Interviewer: The target is chloramphenicol phosphotransferase, with this sequence: MPTNDAPRLGRVIILNGAPRSGKSSLVRAIQDTVPGTWLNLGVDGQMASLPPQLMPGIGLRPGGERPDLEADVLRLYQLLFRTIRLTATAGFDIVADLGMHEDYATPLNILDQCARALAPLGTLLIGIDCTIEEIMRRRNADTKGGYYAAGDVPPPPVLRWQSAVHAEKSYDIQLDMSKLTPREGAGRIALLLASPPQKTVLQQHLSALDPAF

The starting minibinder is: MEEEEYKEKVMEFVDKFLEEIKERGLEIAYIELEKQANVYELIITFKTGDKLNLVLARESIYMNFDNSPQREFEFDEESVKKVKKKLLELMQ

Structure prediction before any mutation:
Amino acid sequence: MPTNDAPRLGRVIILNGAPRSGKSSLVRAIQDTVPGTWLNLGVDGQMASLPPQLMPGIGLRPGGERPDLEADVLRLYQLLFRTIRLTATAGFDIVADLGMHEDYATPLNILDQCARALAPLGTLLIGIDCTIEEIMRRRNADTKGGYYAAGDVPPPPVLRWQSAVHAEKSYDIQLDMSKLTPREGAGRIALLLASPPQKTVLQQHLSALDPAF
Amino acid sequence: MEEEEYKEKVMEFVDKFLEEIKERGLEIAYIELEKQANVYELIITFKTGDKLNLVLARESIYMNFDNSPQREFEFDEESVKKVKKKLLELMQ
Repeated sequence: MPTNDAPRLGRVIILNGAPRSGKSSLVRAIQDTVPGTWLNLGVDGQMASLPPQLMPGIGLRPGGERPDLEADVLRLYQLLFRTIRLTATAGFDIVADLGMHEDYATPLNILDQCARALAPLGTLLIGIDCTIEEIMRRRNADTKGGYYAAGDVPPPPVLRWQSAVHAEKSYDIQLDMSKLTPREGAGRIALLLASPPQKTVLQQHLSALDPAF
Repeated sequence: MEEEEYKEKVMEFVDKFLEEIKERGLEIAYIELEKQANVYELIITFKTGDKLNLVLARESIYMNFDNSPQREFEFDEESVKKVKKKLLELMQ
């Protein structure tokens, strides 16, 4: 760096997984235990800023249920990725709690947008797995679940998330949060940050989008 | 409006609305009520395959039904009747 006052480029990690897969607890563990100033720039924060007519924004679940919203979903993801890039340029580390998928009425190519914006930063893409059984346990423990039509049978949205969120994605690491505590997950992420791959999966994705001749 | 009062308003709407659509013979395959940041989202899939999404904000309800345009209602004592009436019109 040519100036003593220039902030260092912040590190960016994306946690990608279904709702109730343990991403929130893992974000907190990262903030508590991994050195750096980790800002949570993900779905929940952006949703909190939305007017009600745009809900659920980038939280829109798989199934093509809101084709009217999909143009806004794309624009909101693009805004989020630009915000992450600006924040990293300001020297803050980012953990982005996301549920990127492609199961929309119209292809949105969210991973392409992610790679174009964030792969140049060396962004690490981390897959968050959780068994359907544990997701259902967490869902059933929530009072909001009192209106379920099915008892122990996983409802269609849970099944769609499990099939959609990881479809056609590779990850720099993949963590099963049914088996790991949040602190153990944060430790695995700290190890990855200390010894990152020579070429990230997002960089590989970006190369495939724009191959050189 | 305080958070507890808002939650009670939402739960009252949901209970009455479900009673009304059940009375009309609409069969539900799946239902979910979820708090999303600062609103509640009621999601219903009917056994016909039709999908209803209601965003229940403090002062407004936003209705999304299949591929029809989003509709806005005031969130007041008449909302159950008005939302049900529009739903039935959209279902034919």

Designer: All the structures and binding outcomes here are computed predictions, not measurements.

Interviewer: Say we engineer I31E into the binder. Gain, loss, or no real change in binding?

Designer: No real change is predicted, so the starting design remains our reference, the best so far. On the binder's first strand, I31 rests against the target's loop tyrosines Y147 and Y148, which glutamate only grazes. Binder E34 also loses its salt bridge to target R20. Both losses seem tolerable.

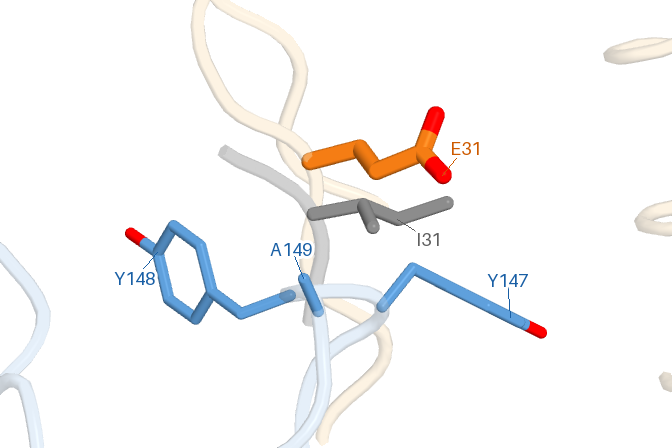
I31E beside target Y147, Y148 and A149, with the old side chain gray, the new one orange and target residues blue. Only one of the repeated predictions is pictured each time, with dashes for its possible hydrogen bonds; the text follows the consensus of the predictions, so the two can differ.

Interviewer: Is I43Y expected to keep, gain or lose binding?

Designer: It is likely to keep it, and the reference stands. Isoleucine and tyrosine at this second-strand position both lie against target R61, so the ring appears to fit without adding much.

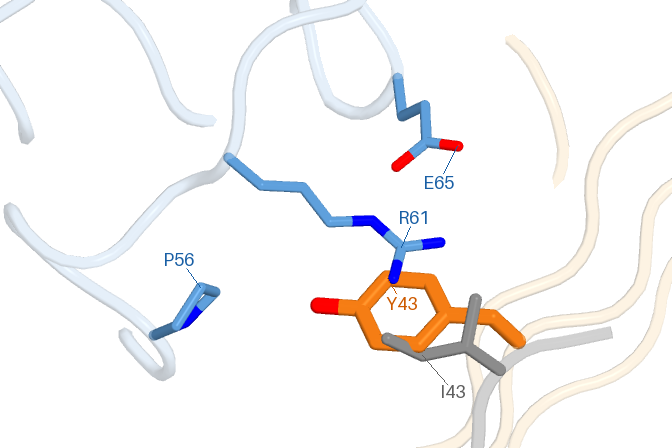
I43Y with target P56, R61 and E65.

Interviewer: If I drop E32K with V55L from the panel, do I miss a better binder?

Designer: No, predicted binding falls sharply. In the reference, first-strand E32 forms salt bridges with target R61 and R139, while third-strand V55 touches target P52 and M55. The variant has no reliable bound structure. A positive lysine facing two arginines is a plausible cause, though the larger leucine may contribute.

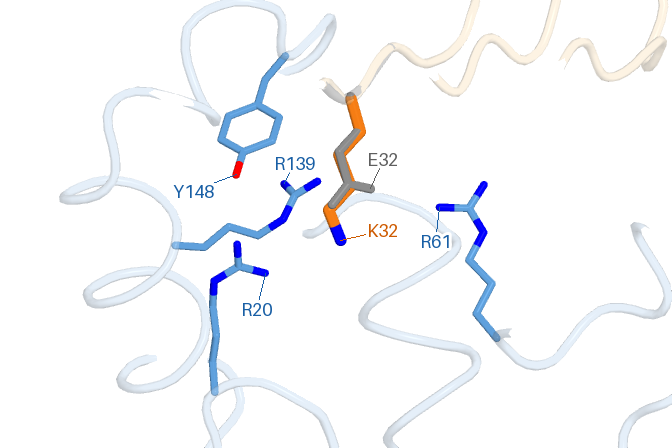
E32K overlaid on the earlier design's pose, with target R20, R61, R139 and Y148.

Interviewer: Does combining K7M, V14L, E32T and E41S gain or lose affinity?

Designer: It loses a great deal of predicted affinity and cannot be placed on the target with confidence. In the reference, the binder's K7 and E41 only brush the target, and V14, in the first helix, touches target Y147. Threonine cannot replace the salt bridges of E32, which makes it a suspect, but the substitutions aren't separated.

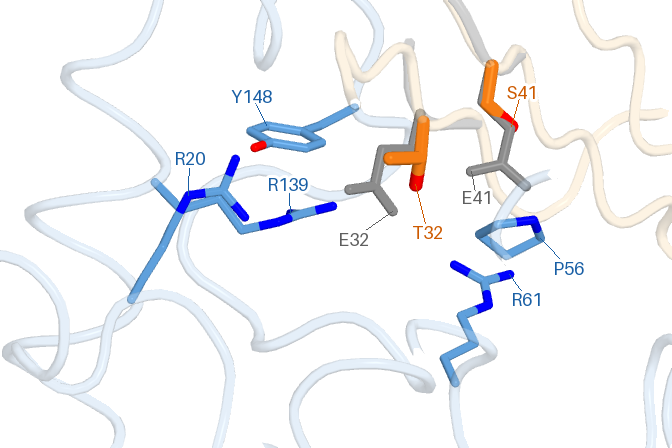
E32T and E41S overlaid on the earlier design's pose, with target R20, P56, R61, R139 and Y148.

Interviewer: Suppose we build in I31V and K35L. What happens to binding?

Designer: A loss is predicted. The shorter valine hardly reaches target Y147 and Y148, while L35, on the same strand, makes closer contact with target K144. Binder V39 also comes away from target P52 and M55. Since I31E gives up similar tyrosine contact harmlessly, that more distant loss may matter more.

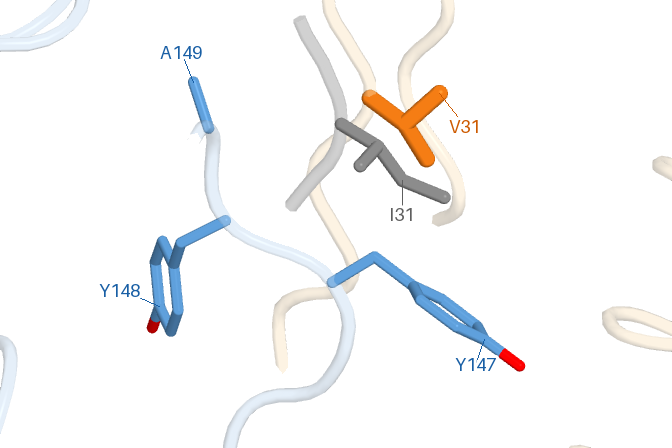
I31V with target Y147, Y148 and A149.

Interviewer: Should A57F keep, gain or lose binding?

Designer: It is likely to lose heavily. Binder A57 sits in a loop against target P52, and with phenylalanine no credible complex emerges. I infer that there is too little room for the ring.

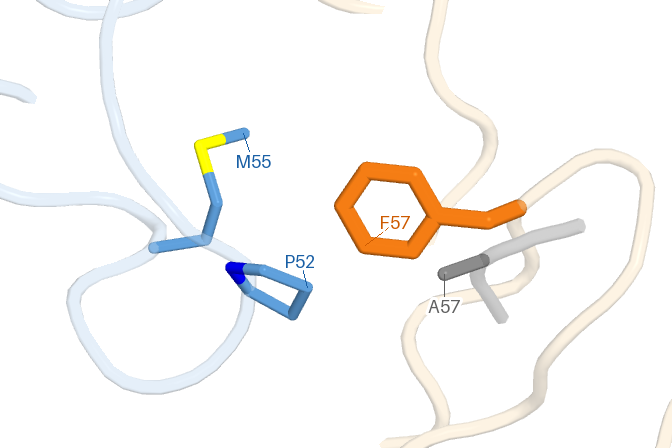
A57F with target P52 and M55.

Interviewer: Would skipping E32Q with V39W mean missing a better binder?

Designer: No, modelled binding is far weaker, with no dependable pose. Glutamine keeps roughly the shape of E32 but lacks the charge that suits the target's arginines. Tryptophan may also crowd target P52 and M55, where second-strand V39 fits. Either could be responsible.

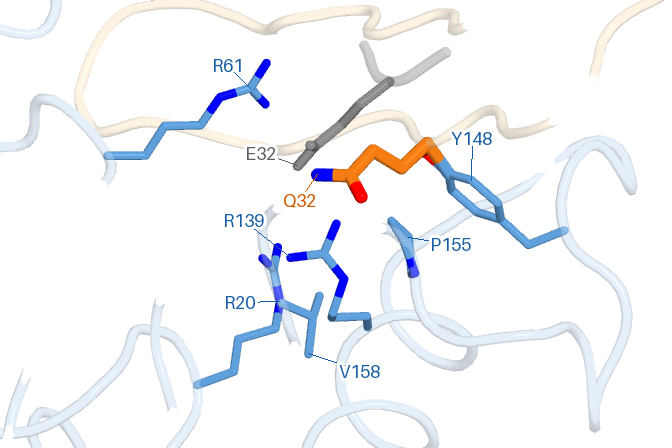
E32Q with target R20, R61, R139, Y148, P155 and V158.

Interviewer: How does affinity respond to V14A, I31Y, N38H and I43Y together?

Designer: Predicted affinity rises, and this design becomes the reference. Y31 keeps contact with both target tyrosines and adds a hydrogen bond to the backbone of target G146. In a binder loop, N38 only skims target A48, whereas H38 settles against it and hydrogen bonds to the backbone of target L50. A14 gives up target Y147, and Y43 stays on target R61. The new hydrogen bonds may explain the gain, but neither is tested alone.

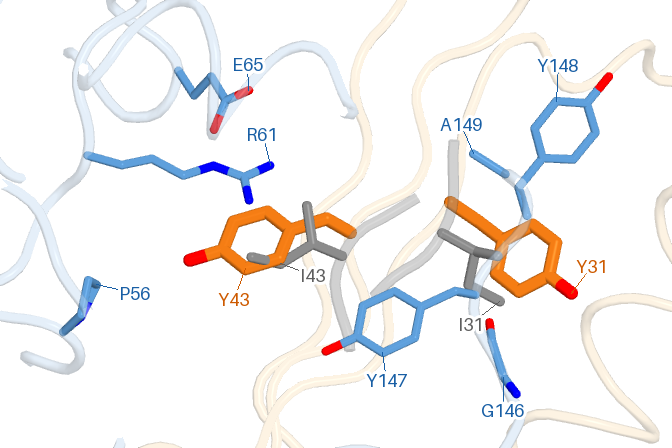
I31Y and I43Y with target P56, R61, E65 and G146 through A149.

Interviewer: Say we add T45E. Gain, loss, or no real change?

Designer: A predicted gain, and we carry it forward. T45, on the second strand, has no lasting contact with the target. The longer, negative glutamate forms a salt bridge with target R160, which probably accounts for the improvement. Meanwhile binder E41 leaves target P56 and lies near target E65, a like charge.

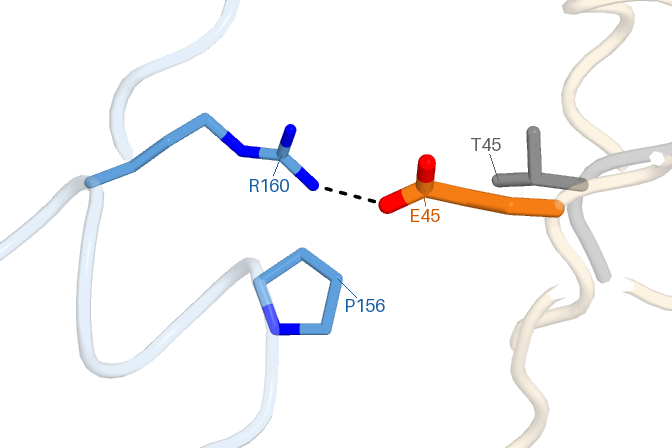
T45E with target P156 and R160.

Interviewer: Is A29E with E41D expected to keep, gain or lose binding?

Designer: It is likely to gain, and both substitutions join the reference. Neither new residue makes steady contact with the target. The shorter D41 is no longer close to target E65, which may ease repulsion, but I can't exclude a part for first-strand E29. Elsewhere, binder N67 meets target P67, and binder E34 loses its bridge to target R20.

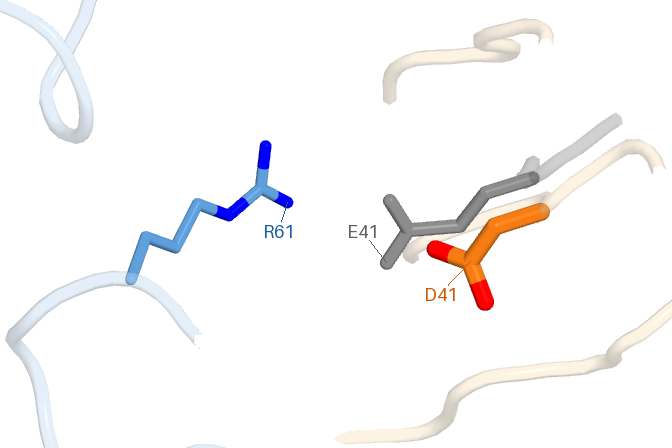
E41D with target R61.

Interviewer: If I leave out the design with L33G, Y43D, A57E and Q70N, am I missing a better binder?

Designer: No, computed binding drops steeply. G33 gains a backbone hydrogen bond with target Y147, D43 forms a salt bridge with target R61, and E57 still touches target P52. However, the shorter N70 loses the packing and backbone hydrogen bond that loop residue Q70 makes with target Q53. Binder Y30 also loses its hydrogen bond to target R139, and glycine may loosen the first strand. Attractive new contacts do not guarantee a better design.

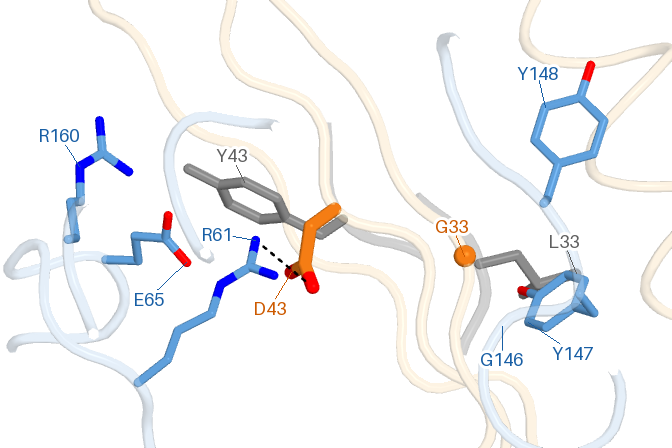
L33G and Y43D with target R61, E65, G146, Y147, Y148 and R160.

Interviewer: Do D15E, A37L, Y43K and Y62A together gain or lose affinity?

Designer: They lose much of the predicted affinity, leaving the pose uncertain. In the reference, binder D15 hydrogen bonds to target Y147, A37 touches target M47, Y43 lies on target R61 and E65, and Y62 covers target P52 and Q53. Removing the Y62 ring, crowding M47 or putting lysine beside R61 could each hurt.

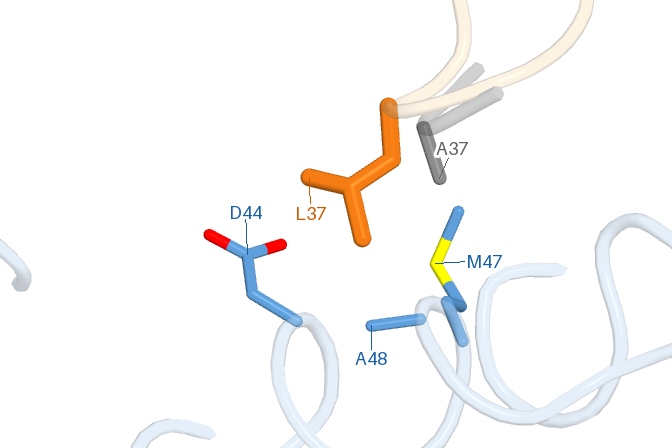
A37L with target D44, M47 and A48.

Interviewer: Suppose we introduce V83I. Does binding change?

Designer: No real change is predicted, so we keep the reference. This position is in the binder's second helix, and neither side chain engages the target.

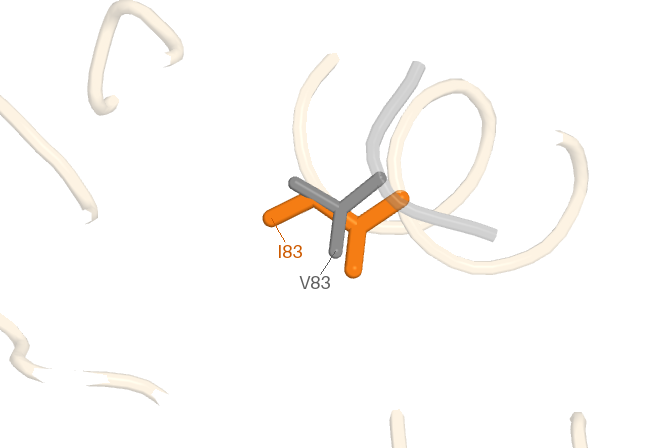
V83I, with no target residue near enough to be drawn.

Interviewer: Should D15M with N64Y keep, gain or lose binding?

Designer: A large loss is expected. Methionine gives up the hydrogen bond and packing that first-helix D15 makes with target Y147. On the fourth strand, Y64 touches and hydrogen bonds to target R66, just as N64 does. Around it, though, binder K51 and N53 lose their packing on target E65 and R66, and binder Q70 loses its hydrogen bond. Either substitution could be at fault.

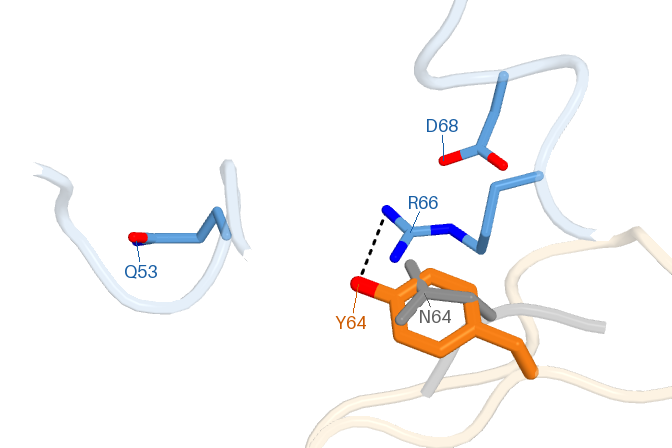
N64Y with target Q53, R66 and D68.

Interviewer: Would dropping K51A with Q70E cost me a better binder?

Designer: No, predicted binding declines. Alanine scarcely reaches target E65, which third-strand K51 lies against. E70 trades its hold on target Q53 for a salt bridge with target R66, but sits near the negative target D68. Binder E32 also loses its bridge to target R61, although binder D41 gains one, and binder N64 loses its hydrogen bond to target R66. The new charge pairs apparently don't compensate.

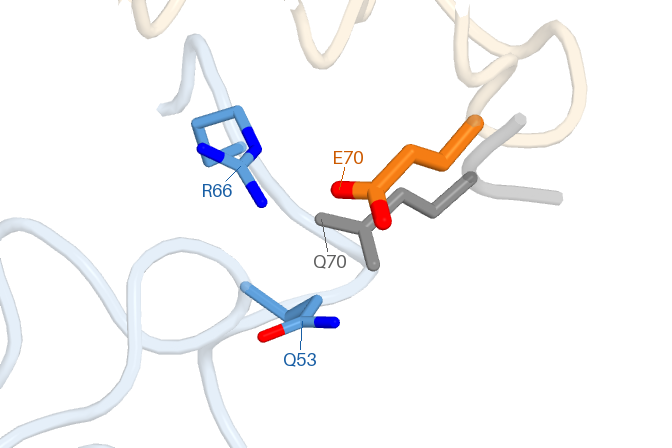
Q70E with target Q53 and R66.

Interviewer: Does a design with Y30K, E32P, L33S and Y43W gain or lose affinity?

Designer: It loses greatly in the prediction, with no trustworthy complex. Binder Y30 normally lies on target P155, P156 and P157 and hydrogen bonds to target R139. Lysine removes that ring, while proline removes the E32 charge and may distort the strand. The shares of L33S and Y43W are unknown.

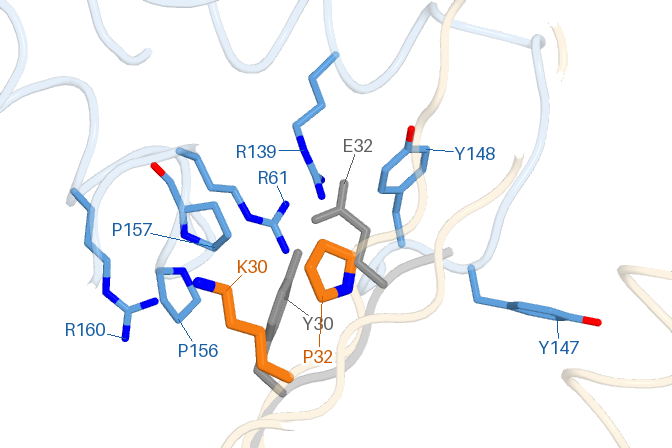
Y30K and E32P overlaid on the earlier design's pose, with target R61, R139, Y147, Y148, P156, P157 and R160.

Interviewer: Say we pair Y31I with N64Y. Gain, loss, or no real change?

Designer: A large predicted loss. I31 actually sits closer to target Y147 than Y31 does in the current reference, and Y64 retains its contacts with target R66. Again, however, binder K51 and N53 come off target E65 and R66. Both N64Y designs share that pattern, suggesting that the ring displaces nearby contacts, though it is never tested alone.

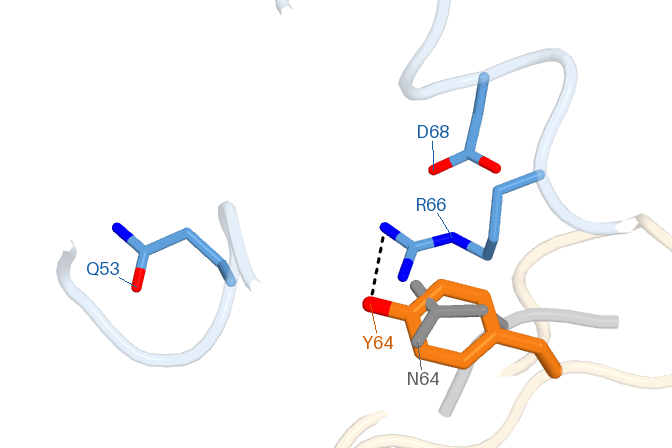
N64Y with target Q53, R66 and D68.

Interviewer: Is E32D expected to keep, gain or lose binding?

Designer: It is likely to gain, and it becomes the reference. Aspartate keeps the salt bridge to target R61 but gives up target R139 and Y148. Binder Q36 and K51 gain contact with target P56 and G64, while binder Y30 loses its hydrogen bond and Y43 leaves target R61. Perhaps the shorter acid lets the binder seat better, but the contacts don't fully explain the gain.

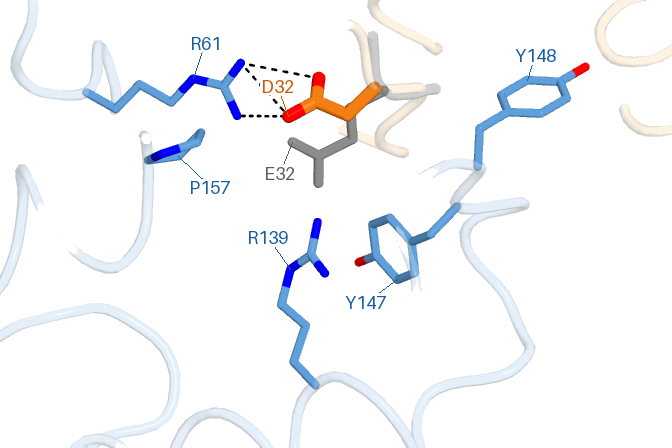
E32D with target R61, R139, Y147, Y148 and P157.

Interviewer: Which design is best overall?

Designer: That one, which is predicted to bind far better than the start and has a confidently modelled interface. It carries V14A, A29E, I31Y, E32D, N38H, E41D, I43Y and T45E.

Its sequence is: MEEEEYKEKVMEFADKFLEEIKERGLEIEYYDLEKQAHVYDLYIEFKTGDKLNLVLARESIYMNFDNSPQREFEFDEESVKKVKKKLLELMQ

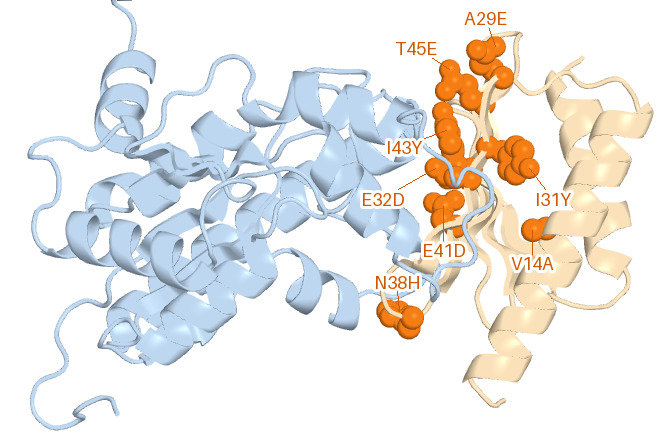
The final complex, with the target pale blue, the binder pale orange and side chains that differ from the start as orange spheres.

Interviewer: What does this target want from a binder?

Designer: The predictions favor acids facing its arginines: binder D32 and E34 at target R61, and binder E45 at target R160. At position 32, aspartate does better than glutamate, and every design without an acid there fares far worse, although all carry other substitutions.

They also favor keeping rings on the target's prolines, with binder Y30 on P155 through P157 and binder Y62 on P52. Compact V39, V55 and A57 from the binder surround that same P52. In the final model, binder A14, D15, Y31 and L33 gather around target Y148. Polar side chains supply further hydrogen bonds: binder H38 and Q70 to the backbone of target L50 and Q53, and binder N64 to target R66.

The predictions argue against a bulky ring at binder position 57 and, less certainly, at 39 or 64. They also discourage trading established contacts, such as those of D15, K51 and Q70, for a new charge pair or a more hydrophobic side chain.